The target was the YopX protein domain-containing protein from Clostridium botulinum.

Target sequence: MRKIKFRAWDKIDEKIREVTLIDFEYKKVKLLNDYTDESYLRNFEEVILLEYTGLKDVNNKEFYEGDILHIEIKDKKIKNKIIASSNEVVEHKGYKFGVVWGGHRDFIGLDGFYNTTFKVIGNVYEDSKLLQEG

Starting minibinder sequence: DIDKLEDEIAELIIEIYRLSKDKDLSPEEKEKEIERLFRELKKAAKELFAELEKEGIKDGNIIVEGRKPEEIKSSGGSSSKPTYTIRIYRN

Computed backbone of the complex, before any changes:
Amino acid sequence: MRKIKFRAWDKIDEKIREVTLIDFEYKKVKLLNDYTDESYLRNFEEVILLEYTGLKDVNNKEFYEGDILHIEIKDKKIKNKIIASSNEVVEHKGYKFGVVWGGHRDFIGLDGFYNTTFKVIGNVYEDSKLLQEG
Amino acid sequence: DIDKLEDEIAELIIEIYRLSKDKDLSPEEKEKEIERLFRELKKAAKELFAELEKEGIKDGNIIVEGRKPEEIKSSGGSSSKPTYTIRIYRN
């Protein structure tokens, strides 16, 4: 069962925060600083909402739109042989979460990968240099 | 089913959010489309709550709030449109 939840990139504090409220009347988002246990408000223009994918990585870590995945495709027959790997950003297009993948840089839904592990290694807002390493 | 309704609700929330930030549409066009999406969101949330109740599941993480039409003051014709607050709780 998928839980409806969001994170946000707070453009002011430059931090990823948990979203606890979305107020469409006043166009505000309530964010939680889980380090201080303090909540605060931001305007819609001051954040980027990031949707939970409903998926967990190889370490059982929940991951969101904007996260960077290290993706490894394994050989069907040769145990533990990696045949392709890359670091890619989770994107949301056409009601699917996916990544731009391969030499043609096509958008591939995460459900279109087989014999594959995903590992969250960062996010595009804090760790963009990780995309150069994959 | 519950998973499909939750996916639909999440999509509606992000669509309303993105639309409310859209700078290319006129305010009137935005307001009309946002109202339509809110009606869809309210319907989907009601269906989700009904399905959760049938399954005996009480651990939800979304509350859709809004003013009921009969609760809005109508004095001076300054009465506002129905509004919503969507609350998403950490479980």

All structures and outcomes described here were computed, and none was measured in an experiment.

## Mutant 1

The binder received p.Ile14Asp and p.Arg18His in its first helix and p.Arg90Met in a loop. Ile14 had packed against target Phe6 and Leu49, while Arg18 and Arg90 had formed salt bridges with target Glu65 and Glu18, respectively.

The predicted verdict on binding was unfavorable. No reliable pose emerged. Placing a carboxylate against hydrophobic residues was probably costly, though the removed salt bridges could also have mattered.

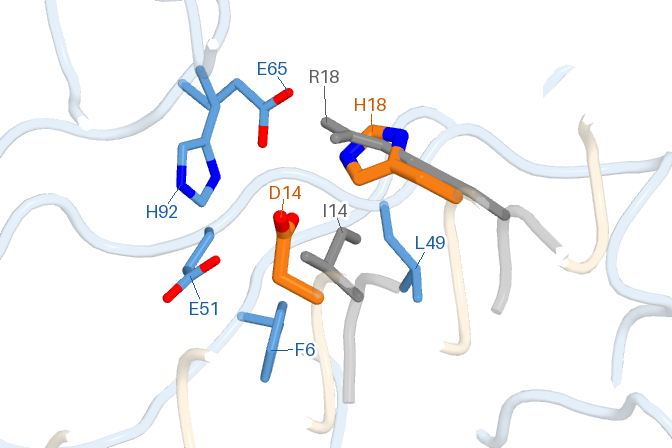
Positions of p.Ile14Asp and p.Arg18His near target Phe6, Leu49 and Glu65, with old side chains gray, new ones orange and target residues blue. Dashes in these pictures mark polar contacts in a single prediction; the discussion ignores those that don't recur across predictions.

## Mutant 2

This mutant combined p.Tyr17Ser, p.Ile62Val and p.Arg90Glu. In the first helix, Tyr17 had lain against target Phe44, Val47 and Leu49 and hydrogen-bonded to the backbone there. Strand residue Ile62 had touched target Ile4, and Arg90 had paired with target Glu18.

The changes were computed to destabilize binding, and the binder's placement became uncertain. Serine presumably left the hydrophobic patch uncovered, while Glu90 may have repelled its former partner.

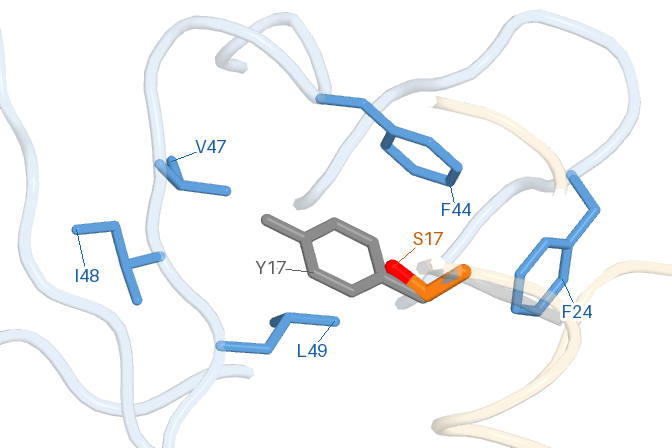
The p.Tyr17Ser site beside target Phe44, Val47 and Leu49.

## Mutant 3

The mutations were p.Ile16Val in the first helix and p.Arg87Phe in the second strand. The old side chains had rested on target Phe24 and Leu21, respectively.

The pair weakened predicted binding and gave no dependable pose. Valine may have been too short to reach Phe24 well, but its effect could not be separated from that of Phe87.

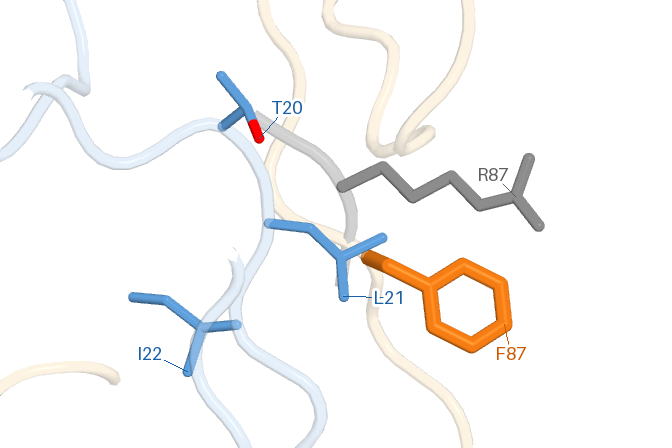
The p.Arg87Phe site near target Thr20, Leu21 and Ile22.

## Mutant 4

Next came p.Tyr17Lys and p.Ser20Gln, a helical turn apart. Both original residues had touched target Phe44, with Tyr17 also covering Val47 and Leu49.

With these in place, binding was predicted to be weaker than for the baseline, still the starting design. The complex could not be modelled confidently. A flexible, charged lysine was probably a poor substitute for a flat ring on this nonpolar surface.

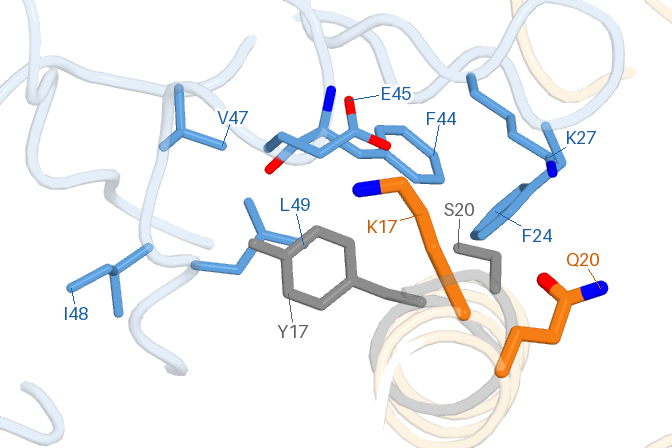
The p.Tyr17Lys and p.Ser20Gln mutant laid onto the earlier design's pose, near target Phe44, Val47 and Leu49.

## Mutant 5

The first helix received p.Glu6Gln and p.Ile14Met. Glu6 had packed on target Ile4, and Ile14 on target Phe6 and Leu49.

The computed verdict was improvement, and this mutant became the baseline. Gln6 kept its packing and hydrogen-bonded to the backbone of target Arg2, as an amide donor can. Met14 retained the hydrophobic contacts and also reached target Glu51. Either mutation could have supplied the gain.

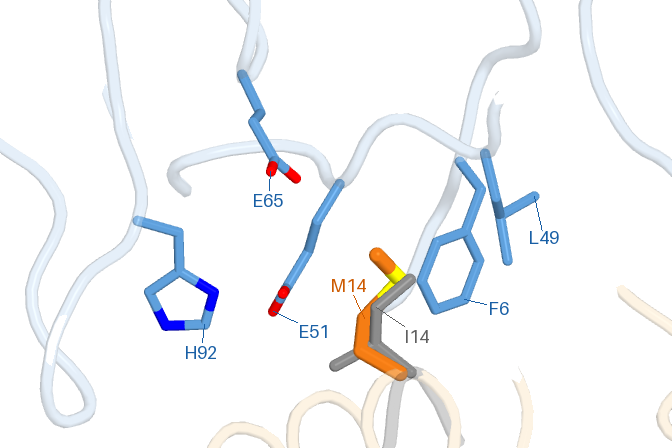
The p.Ile14Met site among target Phe6, Leu49 and Glu51.

## Mutant 6

This mutant carried p.Arg18Asn, p.Lys21Ala and p.Thr83His. In the baseline, Arg18 only grazed target His92. Lys21 hydrogen-bonded to the backbone of target Val47 but sat near the like charge of target Lys11. Loop residue Thr83 touched target Glu25.

The mutations produced equivalent predicted binding and were not kept. Asn18 and Ala21 made no lasting contact, while His83 hydrogen-bonded to Glu25 and packed on target Tyr26. Gains and losses may have cancelled.

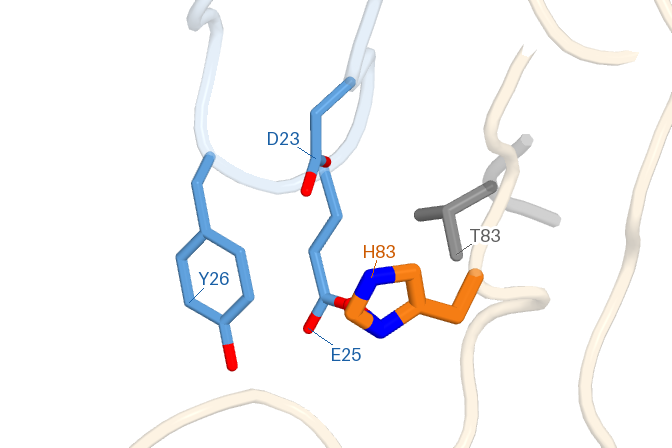
The p.Thr83His site beside target Glu25 and Tyr26.

## Mutant 7

Here p.Lys21Met accompanied p.Lys81Arg and p.Ile86Val. Lys21 had lain by target Lys11 and Val47, and loop residue Lys81 had lacked a steady partner. Strand residue Ile86 had packed on target Ile22 and Phe24 and shared a backbone hydrogen bond with Ile22.

The predicted verdict was favorable, and all three were carried forward. Met21 packed on target Phe44 and Glu45, Arg81 stayed free, and Val86 kept only the backbone bond. Exchanging a repulsive charge for nonpolar packing at position 21 was a plausible source of the gain.

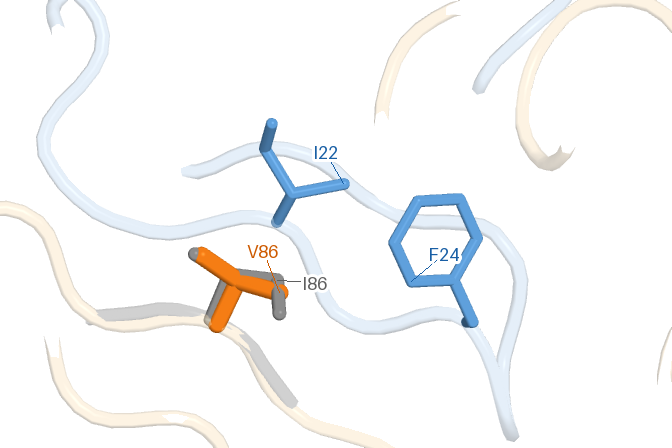
The p.Ile86Val site beside target Ile22 and Phe24.

## Mutant 8

The first helix received p.Ile9Leu and p.Tyr17Ser. Ile9 had touched target Ile4, while Tyr17 had packed on target Phe44 and Leu49 and bonded to the Val47 backbone.

The pair was computed to be strongly destabilizing for binding, with no credible pose. Leucine was a conservative replacement, so suspicion fell mainly on the loss of the aromatic ring, as in mutants 2 and 4.

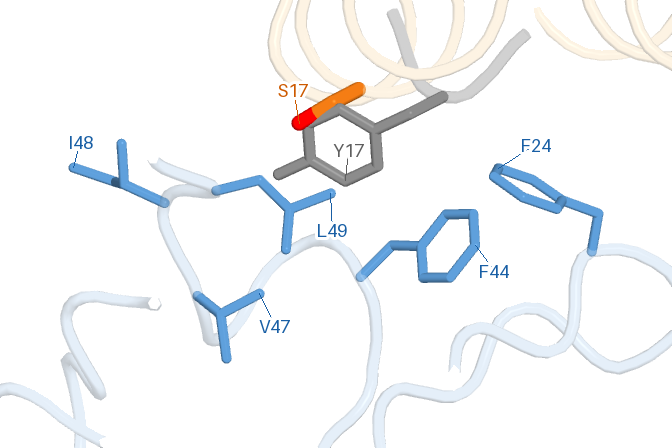
The p.Tyr17Ser site facing target Phe44, Val47 and Leu49.

## Mutant 9

This mutant paired p.Tyr17Phe with p.Ile63Glu. Tyr17 had offered its ring to target Phe44 and Leu49 and a hydrogen bond to the Val47 backbone. Strand residue Ile63 had made no regular target contact.

The pair improved predicted binding and entered the baseline. Phe17 kept the packing without the hydrogen bond, suggesting that the ring mattered more than the hydroxyl. Glu63 stayed off the target, and the contacts did not explain the gain itself.

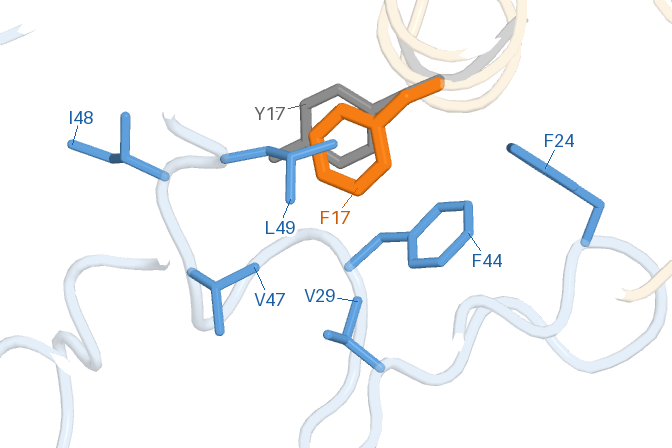
The p.Tyr17Phe site among target Phe44, Val47 and Leu49.

## Mutant 10

The mutations were p.Met14Arg, p.Ile16Leu, p.Gly60Pro and p.Arg87Glu. Met14 had packed on target Phe6, Leu49 and Glu51, Ile16 on target Phe24, and Arg87 on target Leu21. Gly60 lay in a loop without a steady target contact.

With these in place, binding was predicted to be stronger than for the baseline, and all were retained. Arg14 traded its former packing for salt bridges with target Glu51 and Glu65 and a hydrogen bond to His92. Leu16 stayed on Phe24, Pro60 had no partner, and Glu87 only brushed target Thr20 and Leu21. Arginine's reach into the acidic patch was the likeliest explanation, although it was not tested alone.

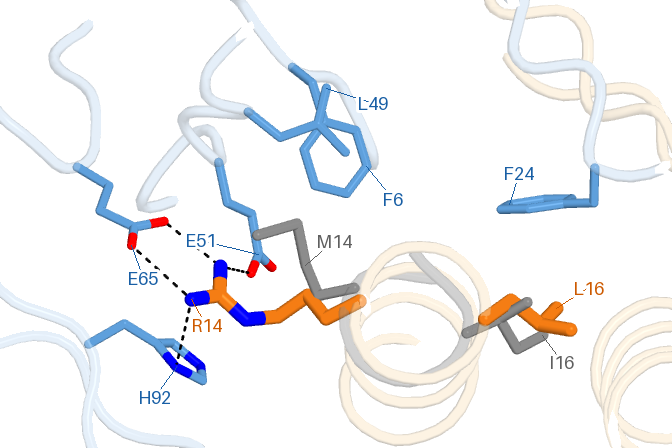
The p.Met14Arg and p.Ile16Leu sites with target Phe24, Glu51, Glu65 and His92.

## Mutant 11

This mutant combined p.Gln6Trp, p.Ile13Trp and p.Arg81Lys. Gln6 had engaged target Arg2 and Ile4, and Ile13, on the same helix, had packed on target Phe6. Arg81 had by now formed a salt bridge with target Glu25.

The computed verdict was severe impairment. No trustworthy pose was found. The bulky tryptophans may have crowded the helix away from the target, and Gln6's side-chain hydrogen bond was probably lost too.

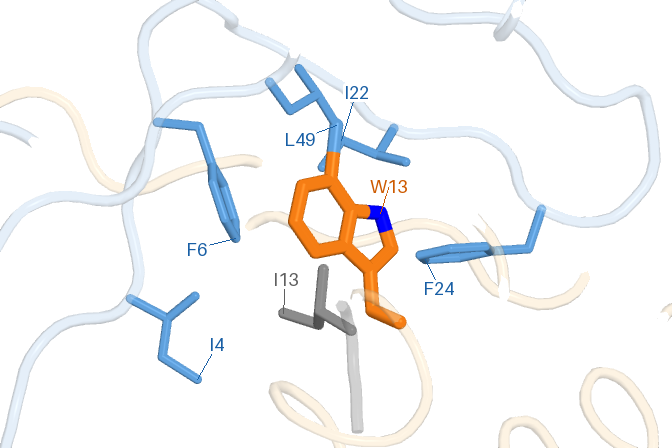
The p.Ile13Trp site near target Ile4, Phe6 and Phe24.

## Mutant 12

The binder's strands received p.Ile62Phe and p.Ile88Leu. Ile62 had touched target Ile4. Ile88 had packed on target Lys5 and Thr20 and paired with the Thr20 backbone.

Predicted binding was equivalent, so the baseline stood. Phe62 still touched Ile4, and Leu88 kept its contacts with Thr20 while exchanging Lys5 for target Val19. Both sites apparently tolerated another hydrophobic shape.

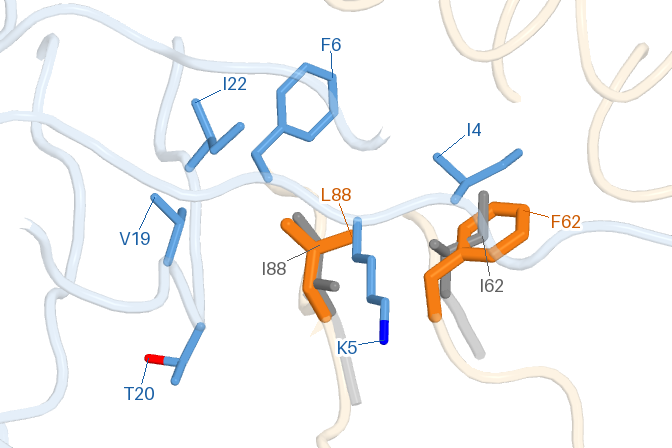
The p.Ile88Leu and p.Ile62Phe sites with target Ile4, Val19 and Thr20.

## Mutant 13

The mutations were p.Arg14Ala, p.Phe17Lys, p.Met21Phe and p.Leu52Val. Arg14 had engaged target Glu51, Glu65 and His92, and Phe17 had covered target Phe44, Val47 and Leu49. Met21 had touched target Phe44, and Leu52, in the second helix, target Met1.

The predicted verdict was strongly unfavorable, and the pose was unresolved. Removing the salt bridges and the aromatic ring together probably deprived the first helix of its main anchors.

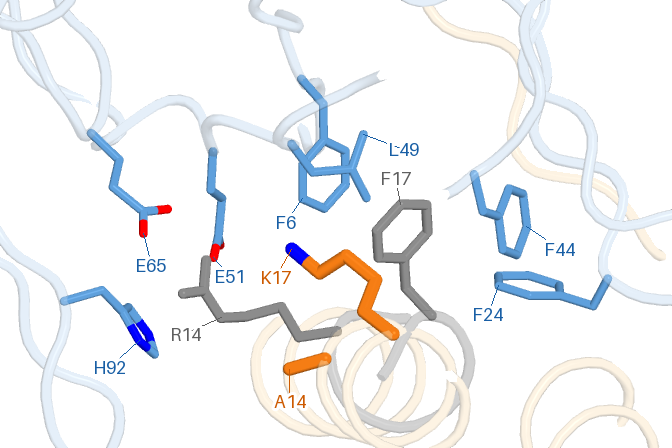
The p.Phe17Lys and p.Arg14Ala mutant laid onto the earlier design's pose, near target Phe44, Leu49, Glu51 and Glu65.

## Mutant 14

The second helix received p.Lys30Arg and p.Lys46Arg. Neither lysine had consistently touched the target.

The changes were computed to be neutral for binding and were dropped. The arginines found no stable partners either, as expected for charge-preserving swaps outside the interface.

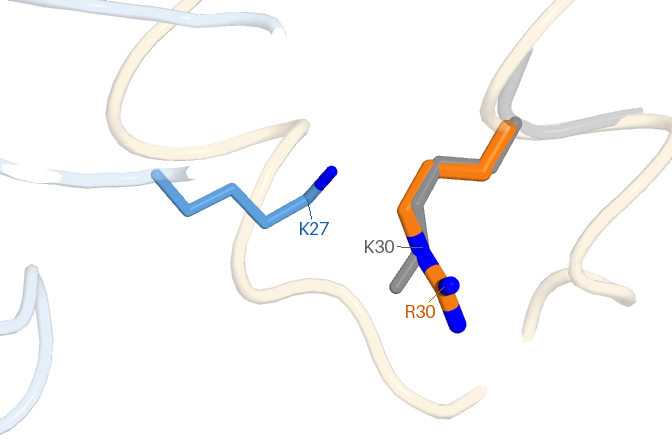
The binder's p.Lys30Arg site shown with target Lys27.

## Mutant 15

This mutant carried p.Asp7Phe, p.Ile9Val and p.Lys68Gln. Asp7 had formed a salt bridge with target Arg2, and Ile9 had touched target Ile4. Loop residue Lys68 had paired with target Glu25 and packed on Tyr26.

The mutations had no appreciable effect on predicted binding and were not retained. Phe7 packed on Arg2, Val9 stayed on Ile4, and Gln68 hydrogen-bonded to target Asp23. These replacement contacts may have compensated for the lost salt bridges.

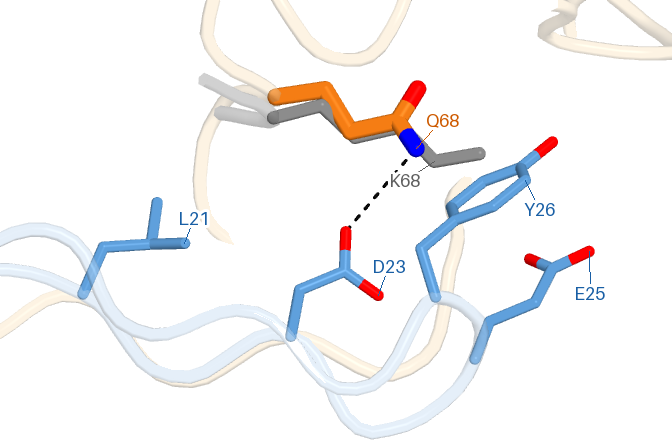
The p.Lys68Gln site near target Asp23, Glu25 and Tyr26.

## Mutant 16

Here p.Ile62Phe was paired with p.Glu87Ala. Ile62 had packed on target Ile4, while Glu87 had only skimmed target Thr20 and Leu21.

Modelled binding was about the same as for the baseline, which remained unchanged. Both new residues reproduced the old contacts, suggesting that the Glu87 carboxylate contributed little.

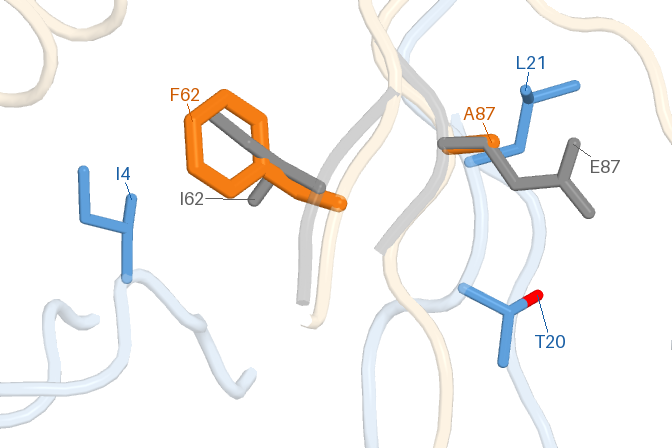
The p.Glu87Ala and p.Ile62Phe sites with target Ile4, Thr20 and Leu21.

## Mutant 17

The helices received p.Glu11Asp and p.Leu48Phe. Glu11 had rested on target Tyr95, and Leu48 had made marginal contact with target Ile4.

The computed verdict was no change, and neither was kept. Asp11 still met Tyr95, while Phe48 packed on target Met1. Added bulk against the target's N-terminus apparently offered little.

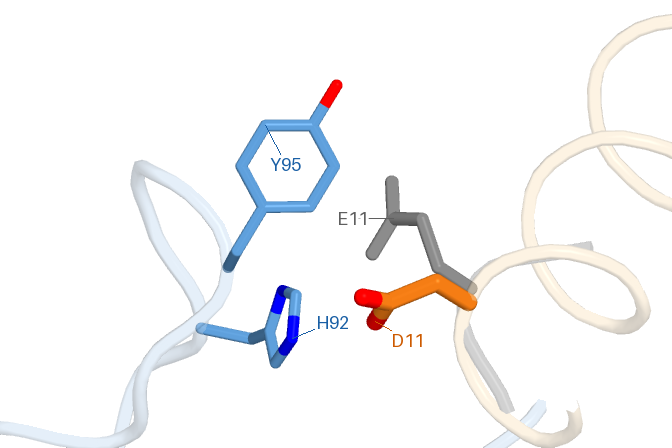
The p.Glu11Asp site near target His92 and Tyr95.

## Mutant 18

The mutations were p.Glu11Lys, p.Leu16Glu and p.Ser75Asn. Glu11 had touched target Tyr95 and Leu16 target Phe24, whereas loop residue Ser75 had no steady partner.

The set produced looser predicted binding and was discarded. Lys11 and Glu16 kept the same neighbors, Asn75 stayed free, and binder Phe17 lost contact with target Val47. A carboxylate against the Phe24 ring was a likely liability, though the charge reversal at position 11 could have contributed.

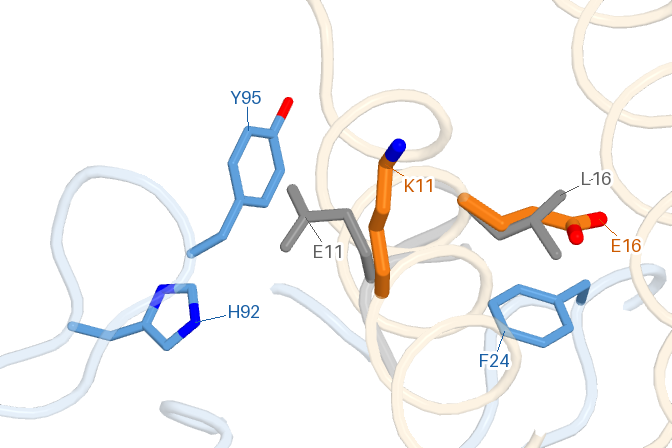
The p.Glu11Lys and p.Leu16Glu sites with target Phe24 and Tyr95.

## Mutant 19

This mutant combined p.Phe38Trp in the second helix with p.Glu87Arg. Phe38 had packed on target Phe24, and Glu87 had lightly touched target Thr20 and Leu21.

The predicted verdict was neutral, leaving the baseline in place. Trp38 preserved the aromatic packing. Arg87 approached the like charge of target Lys30 with no evident net cost, again suggesting a fairly tolerant position.

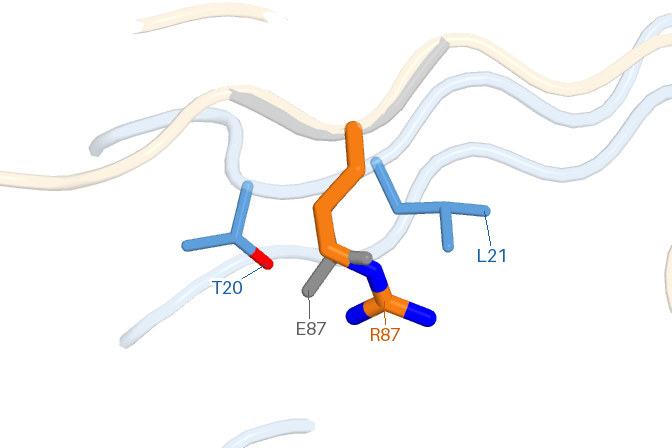
The p.Glu87Arg site near target Thr20 and Leu21.

## What the predictions favored

The best design overall was mutant 10, which also inherited changes from mutants 5, 7 and 9. It had a confidently modelled interface and was predicted to bind far better than the start.

Final sequence: DIDKLQDEIAELIRELFRLSMDKDLSPEEKEKEIERLFRELKKAAKELFAELEKEGIKDPNIEVEGRKPEEIKSSGGSSSRPTYTVEIYRN

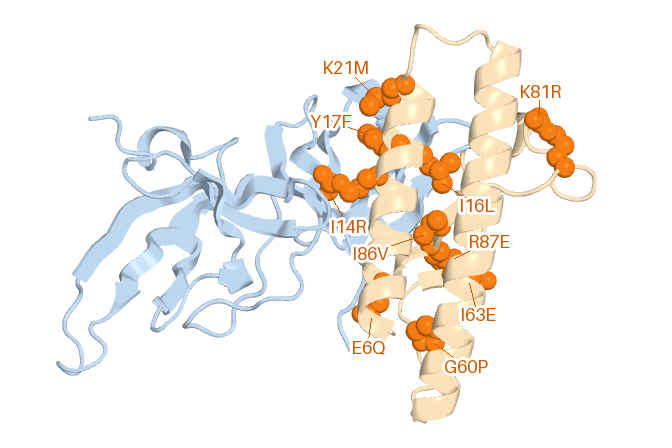
The whole final complex, with the target pale blue, the binder pale orange and side chains that differ from the start as orange spheres.

The predictions favored a first helix with an aromatic ring at position 17, over target Phe44, Val47 and Leu49, and a long side chain at 14, best of all arginine reaching target Glu51, Glu65 and His92. Around these, they favored Gln6 by the target Arg2 backbone and aliphatic residues at 9, 13, 16 and 21, facing target Ile4, Phe6, Phe24 and Phe44, respectively.

Binder positions 86 and 88 supplied backbone pairing with target Ile22 and Thr20 and accepted alternative aliphatic side chains. Arg90 bridged to target Glu18 and Asp34, and positions 38 and 62 tolerated larger hydrophobic residues.

The predictions disfavored mutants with serine or lysine at 17, aspartate or alanine at 14, valine or glutamate at 16, tryptophan at 6 and 13, phenylalanine at 87, or a replacement for Arg90. Because mutations always came in groups, each preference remained an inference, with the aromatic ring at 17 the best supported.